# Fitting a nanobody to a DUF3782 protein

Our target is a DUF3782 domain-containing protein from a Magnetococcales bacterium, possibly just one domain of it. The site combines a helical surface with neighbouring loops.

Here is the target: MEIDLLVVNTEVVVLVEVKSRLTEDDVREHLTRLAEFKDFFREYADKRIMGAVAGIVIGESVERFAVNEGLFVMVQSGESMQFANDPEFQPRVW

And here is our starting nanobody: QVQLQESGGGLVQPGGSLRLSCAASGTTIRYNGLGWYRQAPGKERELVASIFSSDSTNYAESVEGRFTISRDNVKNTLYLQMNSLKPEDTAMYYCRDAYDFSWGQGTQVTVSS

Computed backbone of the complex, before any changes:
């Protein structure tokens, strides 16, 4: 199992998938990765697992699909990244 | 864009049960991430339960084992079954689409002896 980025603190692990152009298939593959994560990395079995996808180009239908699956979505805005999710968004925990 | 209307709140004794409904219109909710939130007086709104487009669910620790979120795609309605109610469950309850920023009027749940 390959993971682009892990963000870890004492209670939470966030799996981040990064693409220049994010597709629906990329999101589905990441959801599979999230579902399998604790089976491959048992040292995180007591953590709350969350998911994020990031891209320079994300179509509206792909963004909506990712949000509706409970993922954080990050999009390039100028020279930085910003969340596409509304400020009160609550992610899925795996 | 989906429009959501909450109902089913009321006054109930501790240990009692209520079922909240969230009727959707404008579009089907079959593939939406949806959630129930609550806000008690003087407190911030908090997530209670979520259902995702995959039908997987998450619950706040304070309600897990007592509350059940579900979706009826035929009736285009989200439900929250609330069992073993406690006074601390007293709040205004709201349903919400994961993608939409707007809040409805909510439905009041009051748990009092």
């Amino acid at each position: 199992m390959e993971i682009d980025l892990l963000v870890v603190n004492t209670e939470v692990v966030v799996l981040v998938e990064v693409k220049s152009r994010l597709t629906e298939d990329d999101v589905r593959e990441h959801l599979t990765r999230l579902a399998e994560f604790k089976d491959f990395f048992r040292e995180y079995a007591d953590k709350r697992i969350m998911g994020a996808v990031a891209g320079i180009v994300i179509g509206e239908s792909v963004e909506r699909f990712a949000v509706n699956e409970g993922l954080f979505v990050m999009v390039q805005s100028g020279e930085s990244m910003q969340f596409a999710n509304d400020p009160e968004f609550q992610p899925r925990v795996w | 864009q989906v429009q959501l209307q909450e109902s089913g709140g009321g006054l109930v004794q501790p240990g009692g049960s209520l079922r909240l409904s969230c009727a959707a219109s404008g579009t089907t909710i079959r593939y939406n991430g949806l959630g129930w939130y609550r806000q008690a007086p003087g407190k911030e709104r908090e997530l209670v339960a979520s259902i995702f487009s995959s039908d997987s669910t998450n619950y706040a620790e304070s309600v897990e084992g007592r509350f059940t979120i579900s979706r009826d795609n035929v009736k285009n309605t989200l439900y929250l079954q609330m069992n073993s109610l406690k006074p601390e469950d007293t709040a205004m309850y709201y349903c919400r689409d994961a993608y939409d920023f707007s809040w409805g009027q909510g439905t009041q749940v009051t748990v009092s002896s």

Every complex we discuss is a model, and every binding outcome is a prediction drawn from those models.

Numbering is sequential along each chain, with no antibody scheme applied. Residues we mention from 60 through 93 belong to the target, and all others to the nanobody. The target's helical surface presents Glu63, Arg64, Val67, Asn68 and Glu69, while its loops supply Gly70, Asp86 and the stretch from Glu88 to Val93.

The nanobody's CDR1 reaches Asn68, CDR2 meets Glu69 and Arg92, and CDR3 spans from Glu63 to Asp86. We compare each variant with the baseline, the best design so far.

## Asparagine in place of Ser54, tyrosine in place of Ala98

This variant scores below the starting design. Tyr98, in CDR3, reaches the target's Phe89, which alanine only grazes. But Asn54, in CDR2, gives up serine's hydrogen bonds to Glu69 and Arg92, and framework Trp103 loses its bond to Glu88. Those losses may outweigh the new packing.

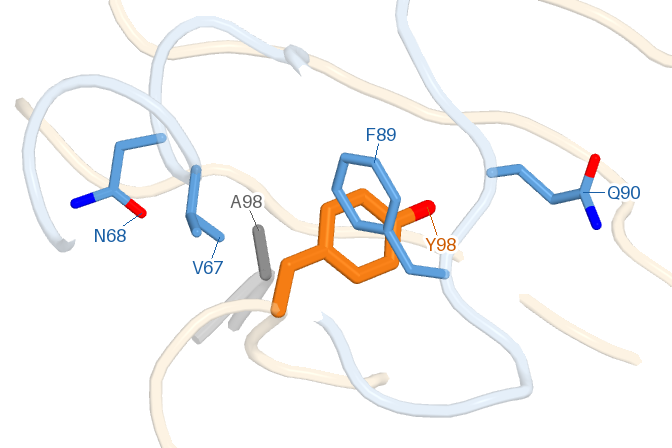
Tyrosine in place of Ala98 near the target's Val67 and Phe89, with the old side chain gray, the new one orange and target residues blue. The close-ups each come from a single predicted structure, whose polar contacts are dashed; the text counts only contacts that most of the models share.

## Phenylalanine in place of Tyr31, serine in place of Asn58, asparagine in place of Asp97

This combination ranks far worse, with no reliable binding pose. Tyr31 and Asp97 hardly touch the target, whereas Asn58 rests against Arg92 and Val93 and hydrogen-bonds to the Val93 backbone. Serine may be too short for that job, though the mutations cannot be separated.

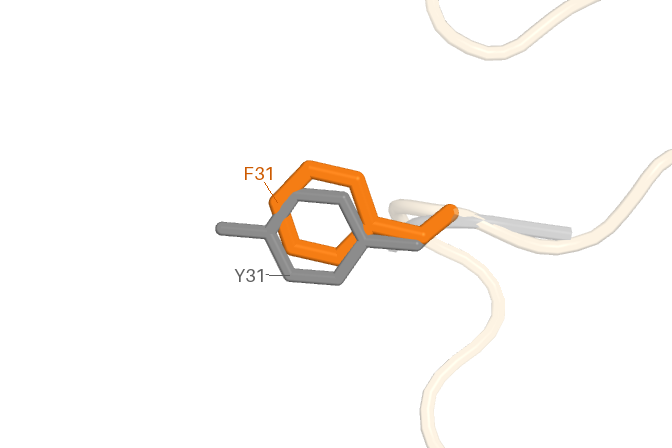
Phenylalanine in place of Tyr31, overlaid on the earlier pose, with no target residue close enough to draw.

## Phenylalanine in place of Tyr31, glutamate in place of Ala98, valine in place of Phe101

These mutations are predicted to strengthen binding, and become our baseline. Phe31, in CDR1, makes a backbone hydrogen bond to the target's Asn68. In CDR3, Val101 keeps phenylalanine's contact with Asp86, and Glu98 touches little. Elsewhere, Tyr37 and Arg96 gain packing while Trp103 leaves Glu88. No single mutation can claim the gain.

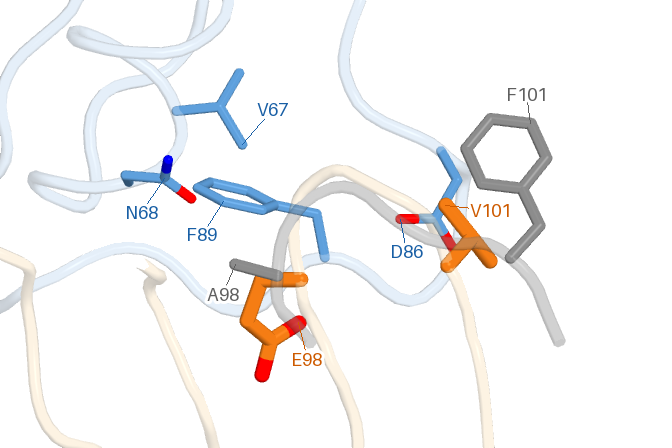
Glutamate in place of Ala98 and valine in place of Phe101, near the target's Val67, Asp86 and Phe89.

## Valine in place of Asn32, threonine in place of Arg96, glutamine in place of Asp100

The variant scores far below the baseline and cannot be placed with confidence. Asn32 is peripheral, but Arg96 forms a salt bridge with the target's Asp86, and Asp100 forms one with Arg64. Neutral replacements can make neither, a likely cause.

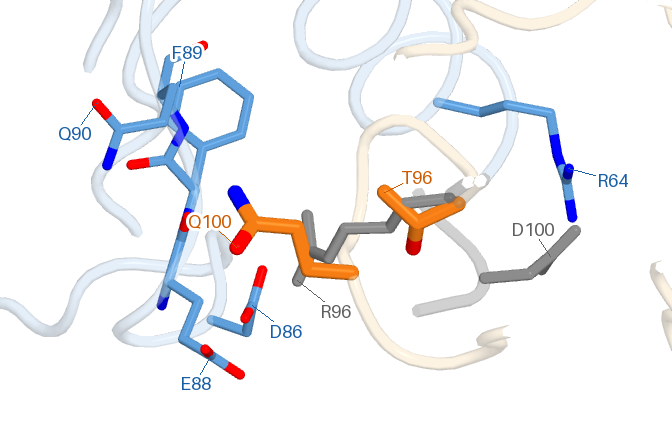
Threonine in place of Arg96 and glutamine in place of Asp100, overlaid on the earlier pose near the target's Arg64 and Asp86.

## Glutamine in place of Phe52, glutamate in place of Ser54, isoleucine in place of Asn58

This set ranks far worse, and its pose is uncertain. It removes the CDR2 ring that lies against the target's Glu69, Gly70 and Arg92. It also puts a negative charge by Glu69 and takes away the amide that bonds to Val93. Any of these could matter.

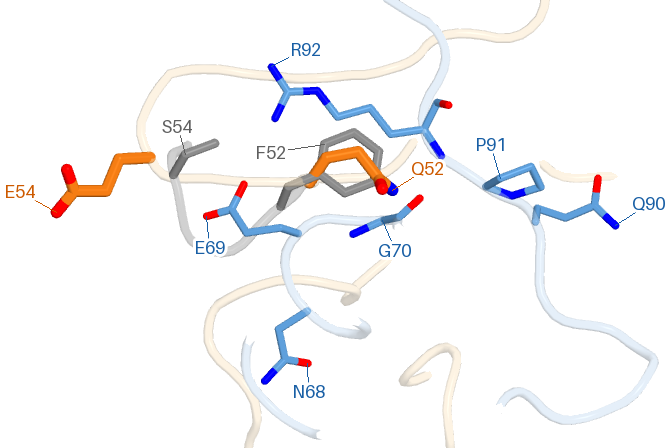
Glutamine in place of Phe52 and glutamate in place of Ser54, overlaid on the earlier pose near the target's Glu69 and Arg92.

## Tyrosine in place of Phe52, glutamate in place of Asn58, histidine in place of Tyr99

Binding is predicted to weaken greatly, with no dependable pose. Tyr52 adds a hydroxyl to a packed ring, and Glu58 cannot donate a hydrogen bond as asparagine can. His99 offers less surface where tyrosine covers the target's Glu63, Arg64 and Val67. The culprit remains unclear.

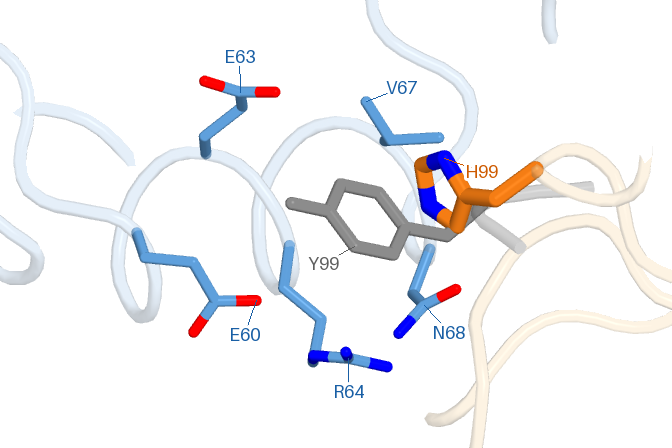
Histidine in place of Tyr99, overlaid on the earlier pose near the target's Glu63, Arg64 and Val67.

## Glycine in place of Ser53

This mutation scores above the baseline, and we carry it forward. Glycine keeps the backbone-to-backbone hydrogen bond with the target's Asn68, but loses serine's packing there and its bond to Glu69. The contacts alone don't explain the gain. Perhaps glycine lets CDR2 settle more comfortably against the helix.

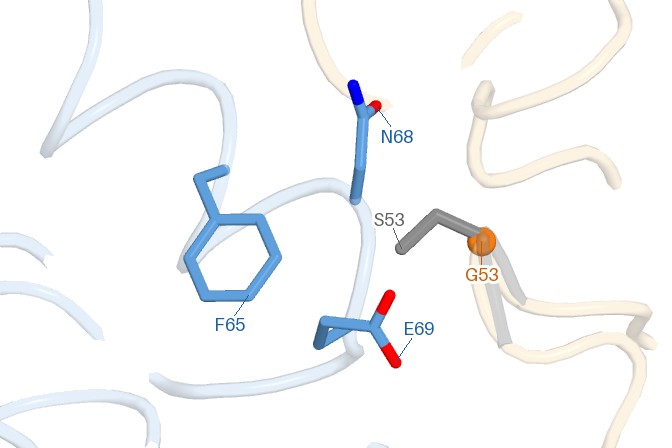
Glycine in place of Ser53, beside the target's Asn68 and Glu69.

## Lysine in place of Arg96, leucine in place of Tyr99

The pair ranks worse. Lys96 preserves the salt bridge to the target's Asp86 but not arginine's packing on Glu88. Leu99 trades Glu63 for Asn68, and neighbouring Asp100 loses its bridge to Arg64. Keeping charge and hydrophobic character is apparently not enough.

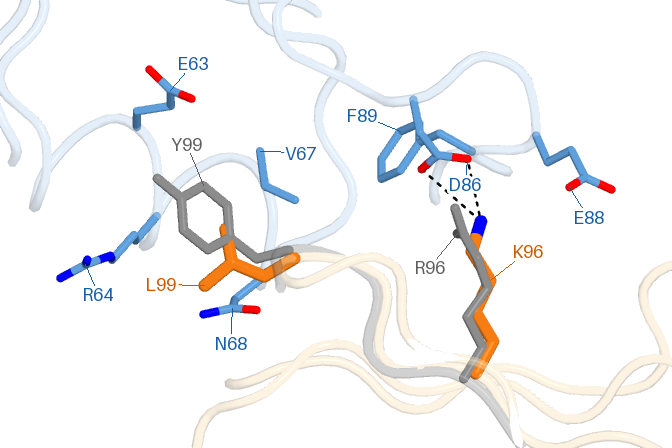
Lysine in place of Arg96 and leucine in place of Tyr99, near the target's Arg64, Val67 and Asp86.

## Histidine in place of Asn32, arginine in place of Ser54, tyrosine in place of Asn58

This variant falls far below the baseline, without a trustworthy pose. Arginine might complement the target's Glu69, but it is much larger than the serine bonded there, and Arg92 is close. Tyr58 probably disrupts the bond to Val93 too.

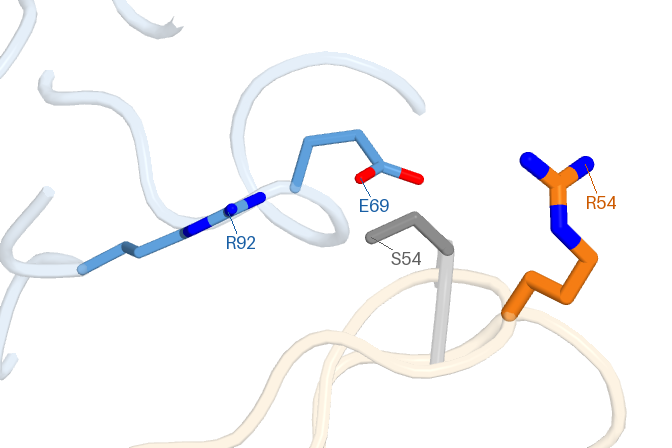
Arginine in place of Ser54, overlaid on the earlier pose near the target's Glu69 and Arg92.

## Serine in place of Gly53, glycine in place of Val101

Together these are predicted to weaken binding. Ser53 recovers its old contacts, though we have already seen glycine do better. Gly101 has no side chain to lay against the target's Asp86, and Asp100's bridge to Arg64 disappears, perhaps because CDR3 loosens.

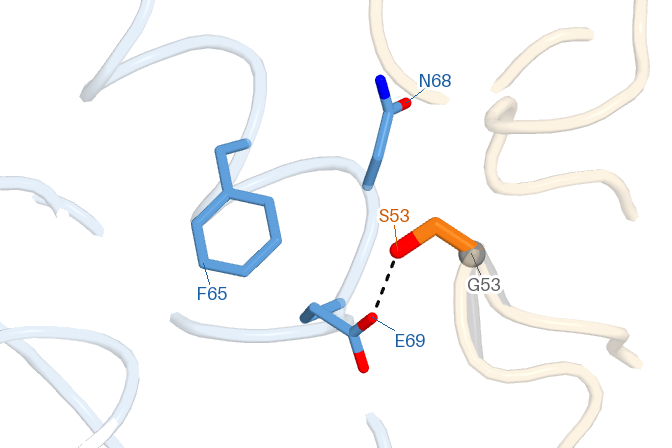
Serine in place of Gly53, beside the target's Asn68 and Glu69.

## Arginine in place of Phe52, serine in place of Gly53, glutamine in place of Tyr99

The result ranks far worse, and no convincing pose emerges. Besides undoing the glycine, it replaces both rings that cover the target's helical surface with flexible polar chains, which probably fit less snugly.

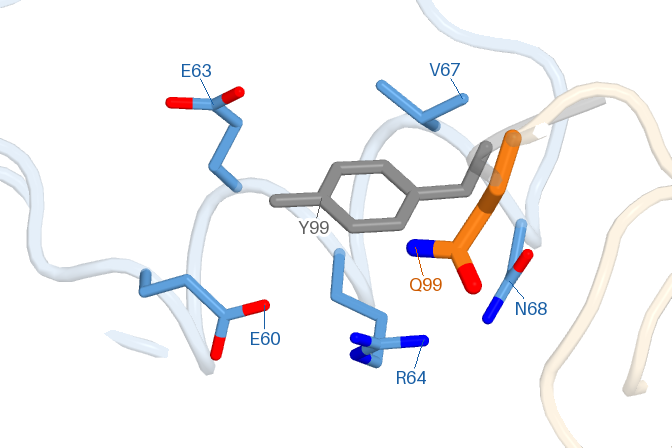
Glutamine in place of Tyr99, overlaid on the earlier pose near the target's Glu63, Arg64 and Val67.

## Arginine in place of Phe52, serine in place of Gly53

This pair also scores far below the baseline, with its pose unresolved even though Tyr99 stays. Earlier designs dock with Ser53, so suspicion falls on Arg52, which swaps a flat ring for a positive charge beside the target's Arg92.

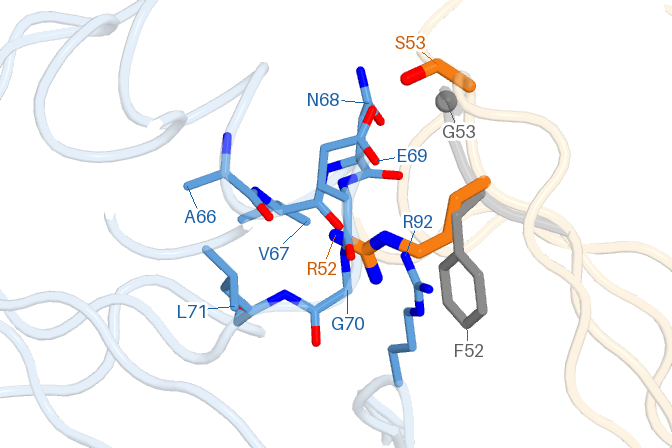
Arginine in place of Phe52 and serine in place of Gly53, overlaid on the earlier pose near the target's Glu69, Gly70 and Arg92.

## Asparagine in place of Ser54

Alone, this mutation ranks far worse and leaves no credible pose. Ser54 bonds to the target's Glu69 through both backbone and side chain, and even a modestly larger group seems to spoil the fit. Our first variant suffers less from it, but in a different sequence background.

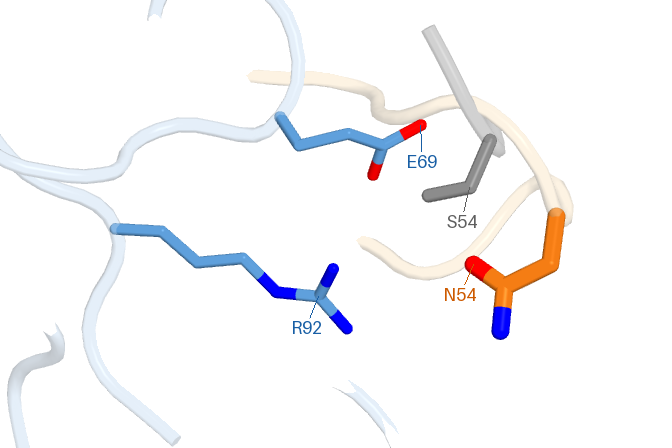
Asparagine in place of Ser54, near the target's Glu69 and Arg92.

## Tyrosine in place of Phe31

This reversal scores about level with the baseline, so Phe31 stays. The backbone bond to the target's Asn68 fades to a glancing contact, suggesting that neither this bond nor the hydroxyl matters much.

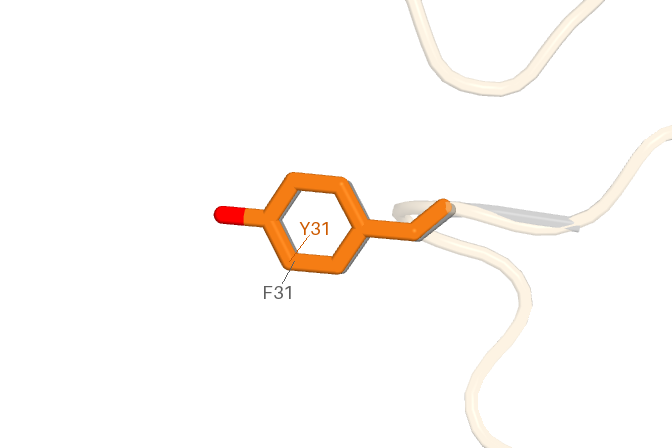
Tyrosine in place of Phe31, with no target residue close enough to draw.

## Threonine in place of Asn58, phenylalanine in place of Glu98

The variant ranks worse. Phe98 removes a negative charge near the target's Asp86 and packs against Phe89, both plausible benefits. However, Thr58 only brushes Val93, losing the hydrogen bond, and Ser54's side-chain bond shifts from Glu69 to Arg92. The cost probably lies in CDR2.

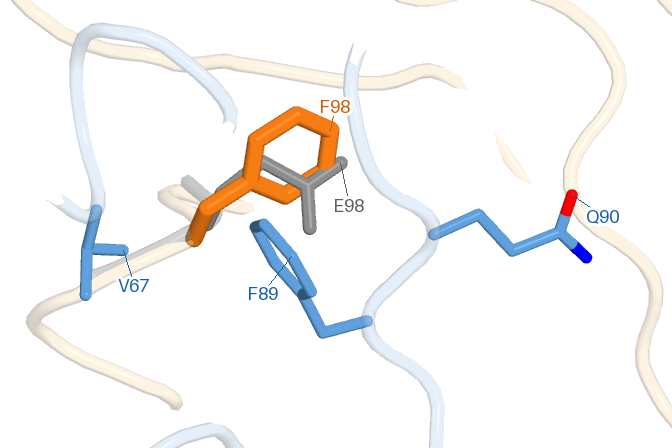
Phenylalanine in place of Glu98, near the target's Val67, Phe89 and Gln90.

## Tyrosine in place of Glu98, isoleucine in place of Val101

This pair is predicted to strengthen binding, and becomes the baseline. Tyr98 likewise removes the like charge and meets the target's Phe89, now with Asn58 and Ser54 retained. Ile101 maintains the Asp86 contact. Framework Tyr37 and Trp103 engage Glu88 as Arg96 leaves it. The ring is an appealing explanation, but isoleucine may contribute.

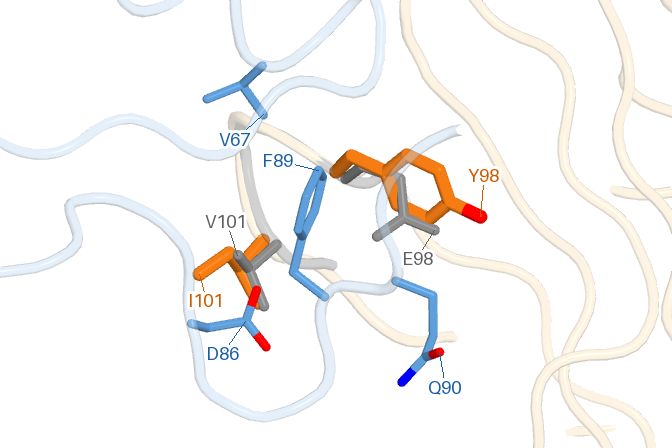
Tyrosine in place of Glu98 and isoleucine in place of Val101, near the target's Asp86 and Phe89.

## Glycine in place of Arg96

This single mutation scores far below the baseline, with no secure pose. It deletes the salt bridge to the target's Asp86, which suggests that this pairing anchors CDR3, although added flexibility could also hurt.

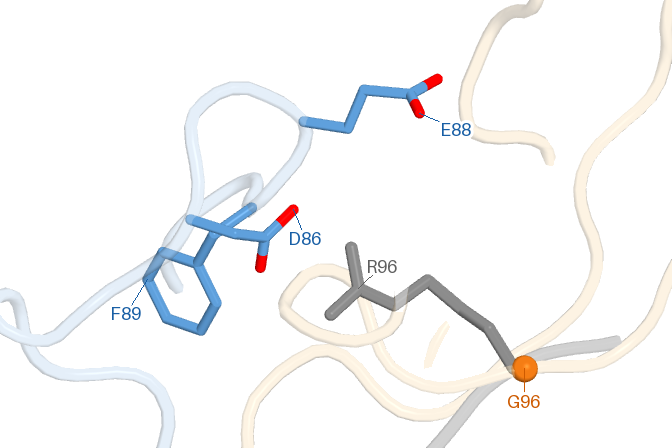
Glycine in place of Arg96, overlaid on the earlier pose near the target's Asp86, Glu88 and Phe89.

## What this target wants

Our best design carries Phe31, Gly53, Tyr98 and Ile101. It ranks far better than the start, and its interface is confidently modelled.

Here is its sequence: QVQLQESGGGLVQPGGSLRLSCAASGTTIRFNGLGWYRQAPGKERELVASIFGSDSTNYAESVEGRFTISRDNVKNTLYLQMNSLKPEDTAMYYCRDYYDISWGQGTQVTVSS

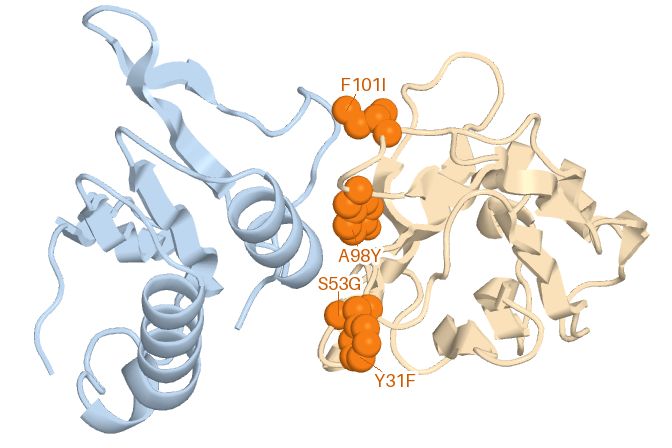
The final complex, with the target pale blue, the nanobody pale orange and side chains that differ from the start as orange spheres.

In CDR2, the predictions favor small residues against the helix: Gly53 at the target's Asn68, and Ser54 at Glu69. They also favor keeping Phe52 across Gly70 and Arg92, and Asn58's amide at Val93, although neither is mutated alone.

In CDR3, they favor complementary charges, with Arg96 facing the target's Asp86 and Asp100 facing Arg64. Around these sit Tyr98 on Phe89, Tyr99 on the helix and a branched hydrophobic residue at 101. The framework helps too, with Tyr37, Arg45 and Trp103 gathered around Glu88.

The predictions argue against enlarging Ser54, replacing Phe52 or Asn58, or stripping the side chain from position 96. Position 31 accepts either phenylalanine or tyrosine. And as Gly53 shows, a design with fewer contacts can still rank better.